Biochemist: Which surface of this bacterial macro domain-containing protein does the nanobody cover? Here are the sequences.

Target: MGENEIFVFGSNVNGYHGGGAARFAMNNFGAVWGNGEGLQGSSYAIPTMEGLDNMQNAVKRFYLFARAHENYKFYVTPIACGIAGYKPEEIAPMFLEIAHLDNVFLPLSFWKVLTDKMLQL

Starting nanobody: QVQLVESGGGLVQAGASLRLSCAASGSISDIYTYAMGWYRQAPGKQRELVAAILMDFGLTNYADSVKGRFTISRDRAKNMVYLQMNSLKPEDTAVYYCNFYQFDDDEDYESWGQGTQVTVSS

The predicted pose of the binder on its target:
């Protein structure tokens, strides 16, 4: 994997990467224990466990970062949809603006939600 | 409940090539992220990562000892992963295990194949 390919995963704010996508990111993409947000190695952490308002703000910070780093390709996992307990229908709308960036790749479960919402309109 | 079947191992001389294959079957979620890959274990040693690939995106990770010699690839539609092993060395001798790793933010599921022997003679 090239240094410009970034694995985007959901994290707790303290960066305790003990399981799931966070542990995978530590083992494979250079995520850093104790770092709960932002670029780390070939990965990017989005805090997902501090409520929807805080998560939406973190997703906005990710958007600004991704837009400012057009040379990176960001591969987004279905964040917040595991132990945090949210469903893709609740989270994917936060990524609507991000979906227009050429350098961000969303998971299929989020695209299904975004596509379904467009058809209902 | 994912089952893995490896194939392609064997005995070869140093400098030769081998290609390993692994097929995954069973209940594979379409809303979680999952990786497939290869680990190896030589006698008396711990099982170590060789290569992994994210099946949706194709992102790869390699152990330093195999970079430039081994290539992992996937067929996402068939849930298959392949390991092309070039320029084999005696140090590559091990049982190679296919691995399936499915995860969300915090929880994961892991499954292993039975292993296929690769032996590289000097």
């Amino acid at each position: 994997m090239g240094e410009n390919e970034i694995f985007v995963f959901g994290s707790n704010v303290n960066g305790y990467h003990g399981g799931g996508a966070a542990r995978f990111a530590m083992n494979n993409f250079g995520a850093v224990w104790g770092n709960g947000e932002g670029l780390q190695g070939s990965s990017y952490a989005i805090p997902t466990m501090e409520g929807l308002d805080n998560m939406q703000n973190a997703v906005k910070r990710f958007y600004l970062f991704a837009r400012a780093h057009e040379n990176y390709k960001f591969y987004v996992t279905p964040i917040a949809c595991g132990i945090a307990g949210y469903k893709p229908e609740e989270i994917a709308p936060m990524f609507l603006e991000i979906a227009h960036l050429d350098n961000v790749f969303l998971p299929l479960s989020f695209w299904k939600v975004l596509t379904d919402k467009m058809l209902q309109l | 409940q994912v089952q893995l079947v490896e194939s392609g191992g064997g005995l070869v001389q140093a400098g030769a090539s081998l290609r390993l294959s692994c097929a995954a079957s069973g209940s594979i979620s379409d809303i979680y992220t999952y990786a497939m890959g290869w680990y190896r274990q030589a006698p008396g040693k711990q099982r170590e990562l060789v290569a992994a690939i994210l099946m949706d995106f194709g992102l790869t990770n390699y152990a330093d000892s195999v970079k430039g010699r081994f290539t992992i690839s996937r067929d996402r539609a068939k849930n298959m992963v392949y390991l092309q092993m070039n320029s084999l060395k005696p140090e590559d001798t091990a049982v190679y295990y296919c691995n399936f790793y499915q995860f969300d933010d915090d929880e994961d599921y892991e499954s292993w194949g039975q292993g296929t022997q690769v032996t590289v003679s000097s």

Structural biologist: Numbering each chain sequentially, it covers the target's helix bearing Arg23 and Phe24, strand residues Phe7 and Tyr75, and neighbouring loops. The structures and binding changes are all predictions, not measurements. Each design adds mutations to the template, the best binder so far.

Biochemist: How would you categorise phenylalanine in place of Tyr101 with tyrosine in place of Phe103, both in CDR3?

Structural biologist: Affinity-neutral, by prediction, so the template stays. Residue 101 still touches the target's Phe24 but loses its hydrogen bond to Arg23. Residue 103 trades the target's Phe7, Gly20, Ala21 and Phe24 for Thr77. The contacts don't explain why this costs so little.

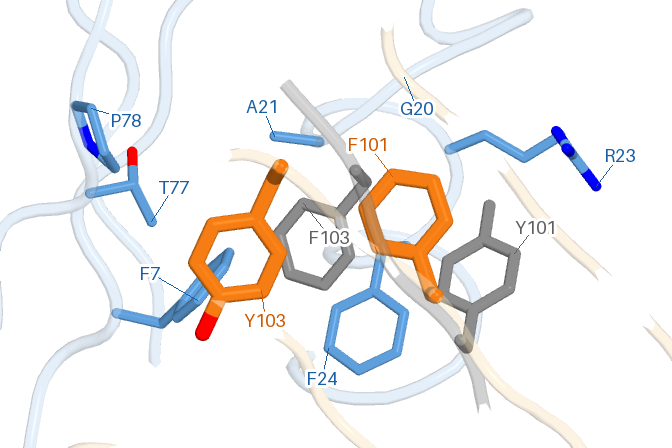
Phe101 and Tyr103 near target Phe7, Arg23 and Phe24, with old side chains gray, new ones orange and target residues blue. Dashes in these pictures mark polar contacts in a single prediction; the text goes by what most predictions agree on, which may be fewer bonds.

Biochemist: Is tyrosine in place of Phe103, with arginine in place of Asp108, bad news for binding?

Structural biologist: No, the prediction is neutral, and the template stands. This time Tyr103 stays against the target's Phe7, Ala21 and Phe24. Arg108 gives up the aspartate's salt bridge to target Arg23 and hydrogen bond to Gly20, though binder Tyr101 now bonds to that glycine, perhaps compensating.

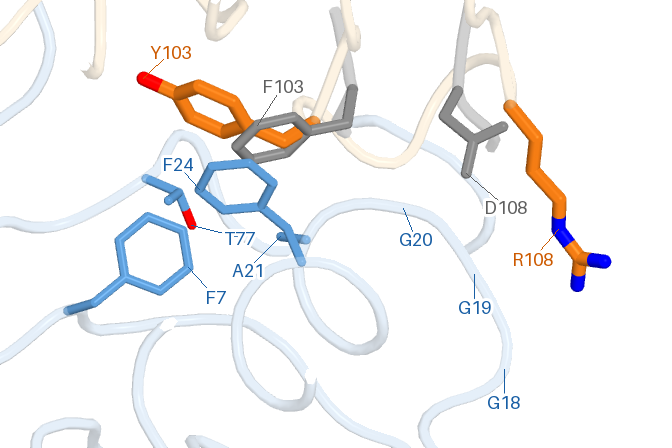
Tyr103 and Arg108 with target Phe7, Gly20 and Phe24.

Biochemist: Does lysine in place of Tyr34, with phenylalanine in place of Asp106, leave affinity intact?

Structural biologist: Predicted affinity actually increases, making this the template. Residue 34, in CDR1, has no lasting target contact either way. Asp106 only grazed the target, whereas Phe106 rests on its Met49, Ala80 and Gly85, and binder Tyr32 gains contact with target Ile83. Covering nonpolar surface plausibly helps, though the mutations aren't separated.

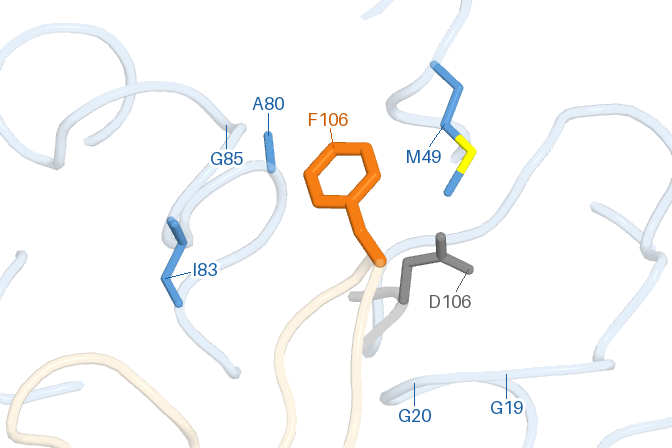
Phenylalanine in place of Asp106, near target Met49, Ala80 and Gly85.

Biochemist: Is arginine in place of Phe57, with tryptophan in place of Asp104, harmful or helpful?

Structural biologist: Harmful, the prediction says, so neither is kept. In CDR2, residue 57 holds the target's Tyr75 but loses Val76, a hydrophobic partner ill suited to a charge. Trp104 reaches target Pro78 and Cys81 but forfeits backbone hydrogen bonds with Ala21 and Ile83. Either could be responsible.

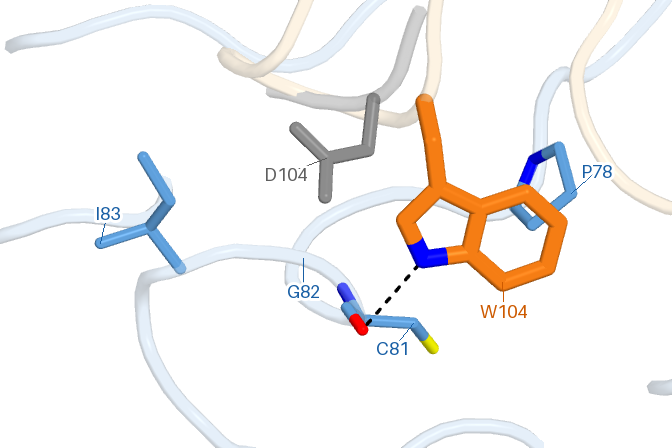
Tryptophan in place of Asp104, near target Pro78, Cys81 and Gly82.

Biochemist: Is binding worse or better with threonine in place of Ile31 and aspartate in place of Phe106?

Structural biologist: Worse, as modelled, and both are dropped. Thr31 loses the isoleucine's contact with target Gly82. Asp106 leaves the target's Met49, Ala80 and Gly85 for Gly20 and Ile83, and binder Tyr32 slips off Ile83. Both mutations make a hydrophobic side chain polar, which may matter here.

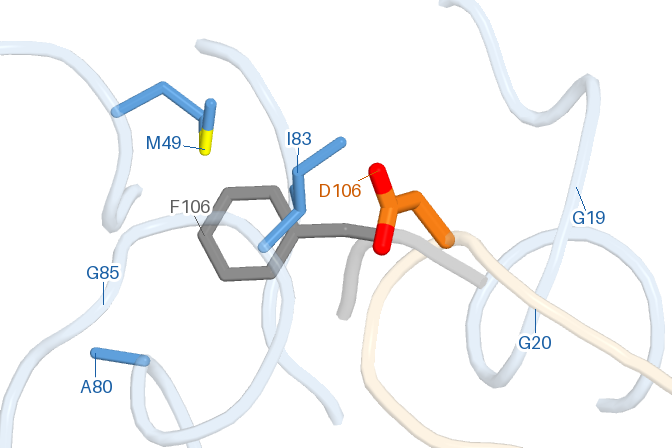
Aspartate in place of Phe106, near target Gly20, Met49 and Ile83.

Biochemist: What happens with histidine in place of Tyr32 and glutamate in place of Phe106?

Structural biologist: Predicted binding deteriorates sharply, so the template stays. The old rings lay on the target's Ile83 and Met49 respectively. More polar replacements may suit those poorly, but the new complex is too uncertain to read contacts from.

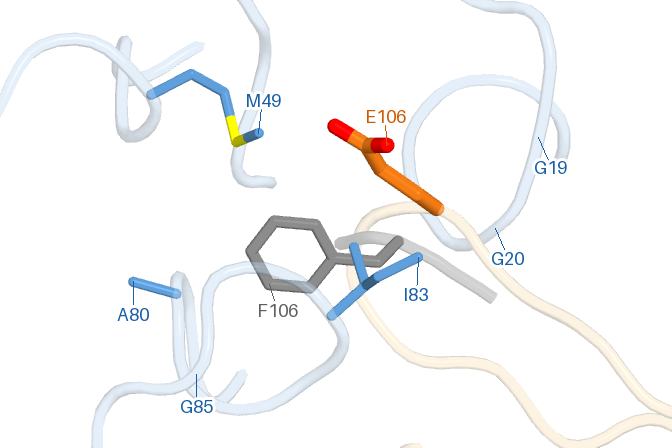
Glutamate in place of Phe106, with target Met49, Ala80 and Gly85.

Biochemist: How would you categorise tyrosine in place of Phe103 with serine in place of Asp105?

Structural biologist: Strongly affinity-reducing, by prediction, with no reliable placement of the binder, so we discard it. Asp105 hydrogen-bonded to the target's Thr48 and Ala80 backbone and touched Gly10 and Ile79. Since Tyr103 was tolerated earlier, I suspect the shorter, uncharged serine, without proof.

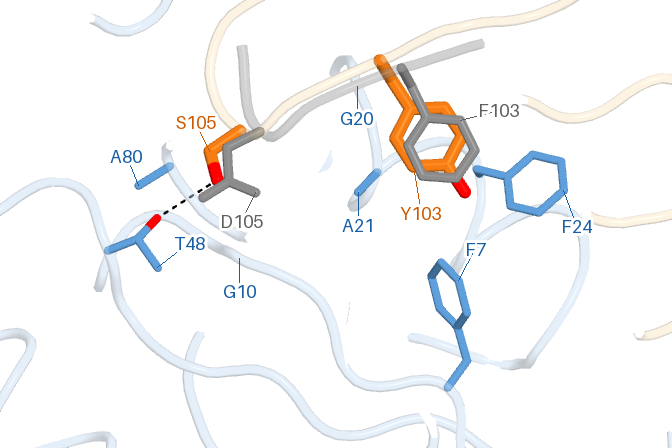
Tyr103 and Ser105 with target Phe24, Thr48 and Ala80.

Biochemist: Is glycine in place of Leu59, with phenylalanine in place of Tyr101, bad news?

Structural biologist: Yes, predicted binding suffers badly, and neither is adopted. No trustworthy arrangement emerges. Phe101 appeared in a neutral design, so suspicion falls on glycine, which removes the side chain lying against target Tyr75 and may loosen CDR2.

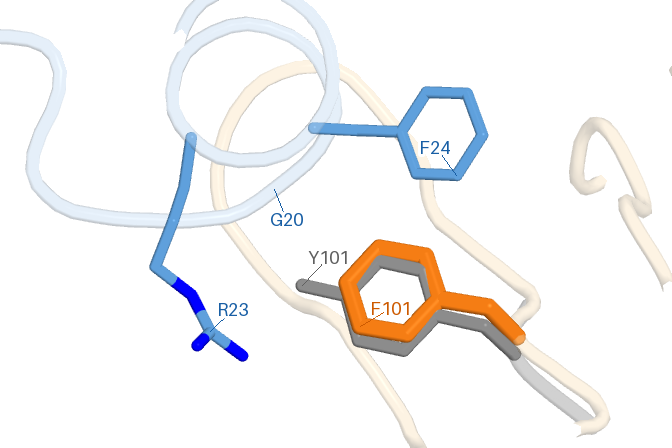
Phenylalanine in place of Tyr101, with target Gly20, Arg23 and Phe24.

Biochemist: Does isoleucine in place of both Leu59 and Phe106 leave affinity intact?

Structural biologist: Yes, computed affinity is intact, and the template is unchanged. Ile59 keeps the target's Tyr75 and adds Met1. Ile106 exchanges the ring's contacts for target Ala84 and a backbone hydrogen bond with Gly20. Both positions seem to accept another hydrophobic shape.

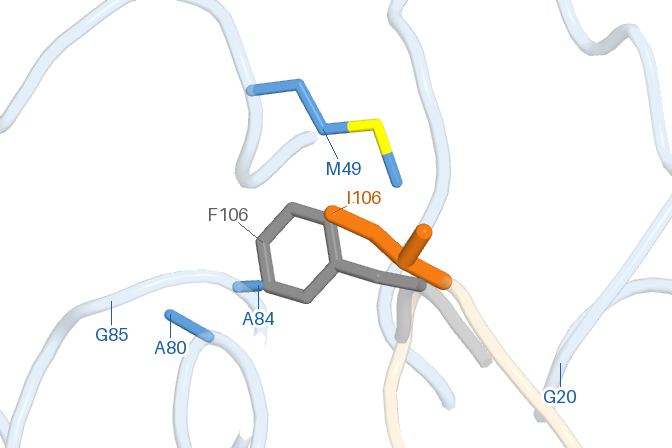
Isoleucine in place of Phe106, near target Gly20, Met49 and Ala84.

Biochemist: Is serine in place of Thr60, with asparagine in place of Asp104, harmful or helpful?

Structural biologist: Neither, in the prediction, so they aren't kept. Ser60 makes a backbone hydrogen bond with target Met1, which threonine only brushed. Asn104 retains the backbone bond with target Ala21 and shifts from Gly82 and Ile83 to Cys81. The charge at 104 looks dispensable.

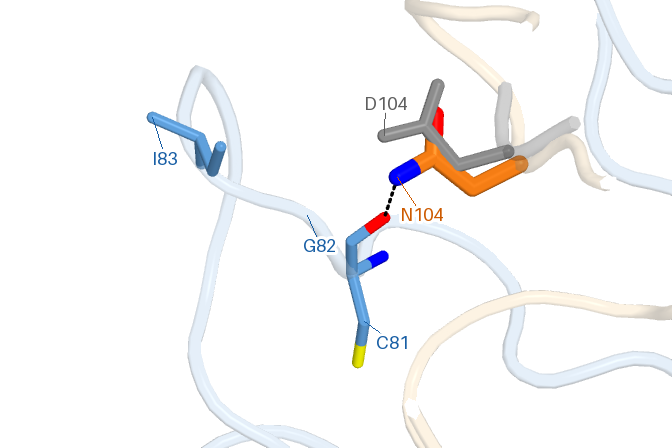
Asparagine in place of Asp104, beside target Cys81, Gly82 and Ile83.

Biochemist: Is binding worse or better with alanine in place of Tyr32 and leucine in place of Phe57?

Structural biologist: Predicted to be worse, so we keep the template. Ala32 no longer reaches the target's Ile83, and Leu57 keeps Tyr75 but loses Val76. Both smaller side chains cover less hydrophobic surface, a likely cost.

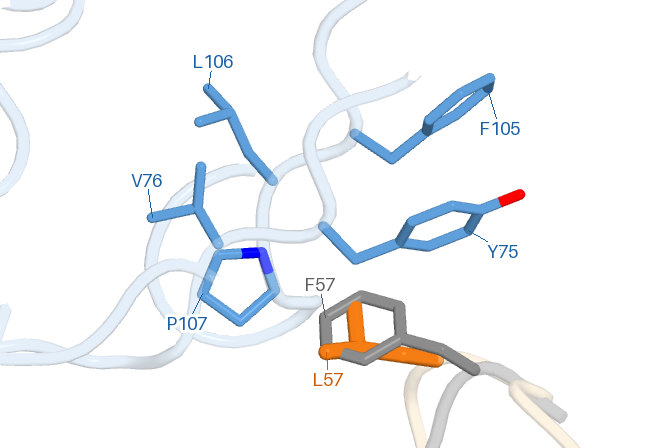
Leucine in place of Phe57, near target Tyr75, Val76 and Phe105.

Biochemist: What happens with histidine in place of Tyr32 alone?

Structural biologist: Modelled binding deteriorates, and it is set aside. Histidine leaves the target's Ile83 and only skims Cys81 and Gly82, while binder Phe106 loses target Gly85. A smaller, more polar ring seems a poor partner for isoleucine. The drop is milder than with Glu106 alongside, suggesting that glutamate added harm.

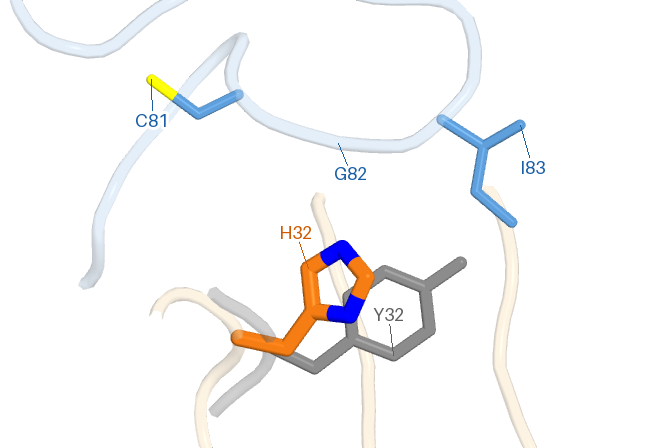
Histidine in place of Tyr32, near target Cys81, Gly82 and Ile83.

Biochemist: How would you categorise phenylalanine in place of Tyr32 with glutamate in place of Asp56?

Structural biologist: Strongly affinity-enhancing, by prediction, and it becomes the template. Phe32 stays on the target's Ile83 without a hydroxyl to accommodate. Asp56 had no stable contact, but the longer glutamate hydrogen-bonds to the backbone of target Leu108. Next door, binder Phe57 gains target Phe105 and Leu106. Either mutation, or both, could account for the gain.

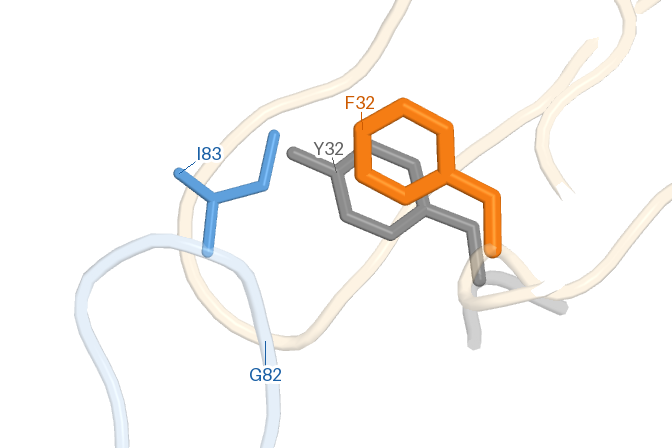
Phenylalanine in place of Tyr32, beside target Gly82 and Ile83.

Biochemist: Is histidine in place of Asn61, with tryptophan in place of Asp104, bad news?

Structural biologist: Yes, predicted binding falls steeply, and both are rejected. Asn61 hydrogen-bonded to the side chain and backbone of target Asn28, which histidine may not manage. Trp104 has featured in a weaker prediction before, so its bulk is also suspect, but this complex is too uncertain to tell.

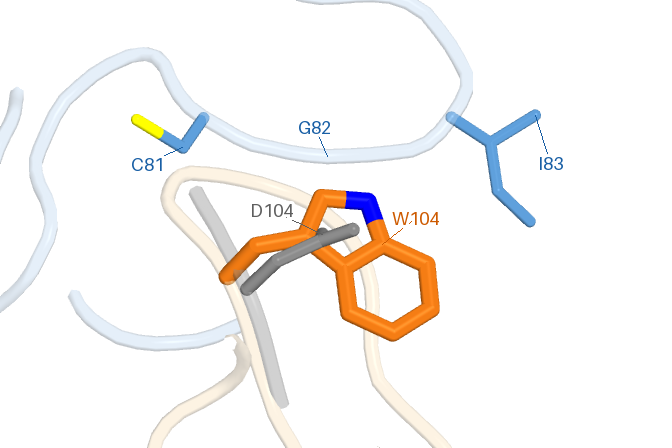
Tryptophan in place of Asp104, with target Cys81, Gly82 and Ile83.

Biochemist: Does aspartate in place of Glu56, with tyrosine in place of Phe57, leave affinity intact?

Structural biologist: Yes, predicted affinity holds, and the template remains. Asp56 loses the bond to target Leu108. Tyr57 gives up the target's Leu106 and Pro107 but keeps Tyr75, Val76 and Phe105, adding hydrogen bonds to the backbones of the latter pair. These may offset the losses, or Glu56 may contribute little.

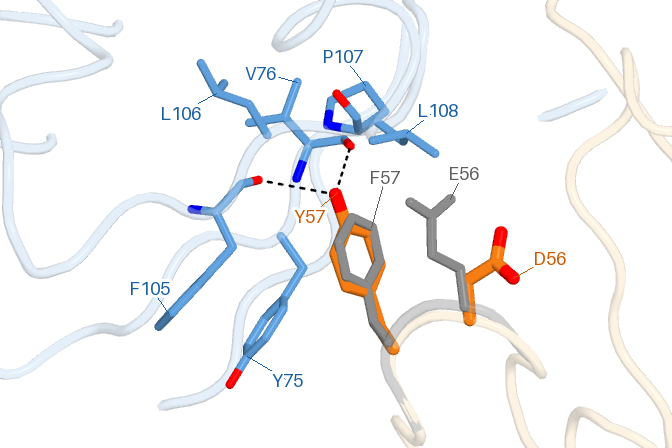
Asp56 and Tyr57 near target Val76, Phe105 and Leu108.

Biochemist: Is glutamate in place of Tyr109 harmful or helpful?

Structural biologist: Neither, as computed, so it isn't carried forward. Neither side chain at this CDR3 position makes a persistent target contact, which probably explains the indifference.

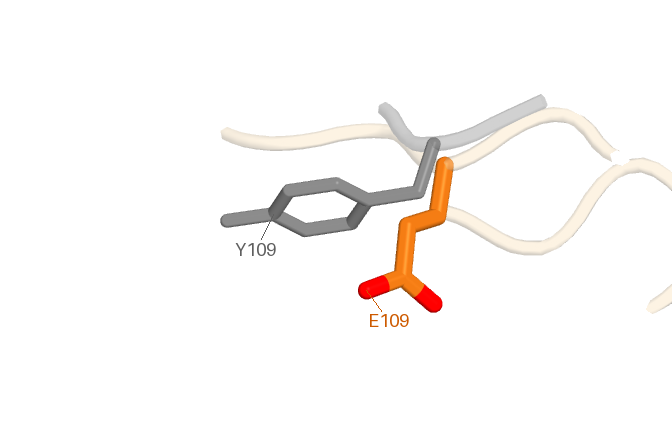
Glutamate in place of Tyr109, with no target residue close enough to draw.

Biochemist: Is binding worse or better with leucine in place of Tyr101?

Structural biologist: Better, in the prediction, and it becomes the template. Leucine keeps contact with the target's Phe24 and gives up the hydrogen bond to Arg23, while binder Asp105 gains one to target Thr48. Hydrophobic fit seems to matter more here than the hydroxyl, and the smaller side chain may let CDR3 settle.

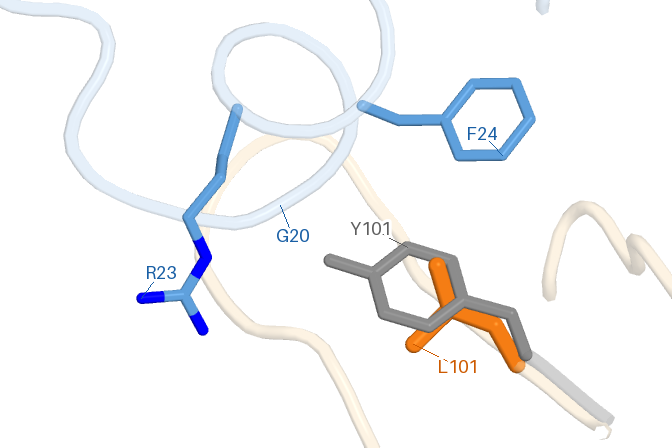
Leucine in place of Tyr101, near target Gly20, Arg23 and Phe24.

Biochemist: Which design is best overall?

Structural biologist: That one, carrying Phe32, Lys34, Glu56, Leu101 and Phe106. It is predicted to bind far better than the start, with a confidently modelled interface.

Final nanobody: QVQLVESGGGLVQAGASLRLSCAASGSISDIFTKAMGWYRQAPGKQRELVAAILMEFGLTNYADSVKGRFTISRDRAKNMVYLQMNSLKPEDTAVYYCNFLQFDDFEDYESWGQGTQVTVSS

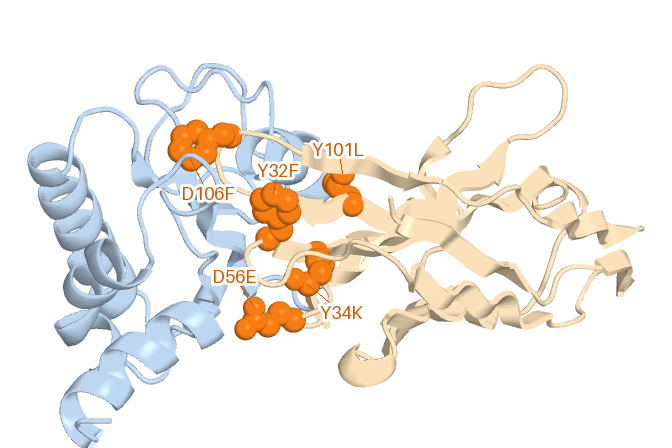
The final complex, target pale blue and binder pale orange, with side chains that differ from the start as orange spheres.

Biochemist: So what does this target want from a binder?

Structural biologist: The predictions favor hydrophobic cover: binder Phe32 and Ile31 on target Ile83, an aromatic ring at 57 and leucine or isoleucine at 59 on target Tyr75, and phenylalanine or isoleucine at 106 beside the target's glycine-rich loops. Binder Leu54, Leu101 and Phe103 cover target Phe24.

Around these, they favor keeping polar partners: binder Asp105 for target Thr48 and Ala80, Asn61 for target Asn28, and aspartate or asparagine at 104. Binder Glu56 and Asp108 reach target Leu108 and Arg23, but appear replaceable.

They argue most directly against histidine at 32. With less certainty, since these came in pairs, avoid threonine at 31, alanine at 32, arginine or leucine at 57, glycine at 59, histidine at 61, tryptophan at 104, serine at 105 and an acidic residue at 106.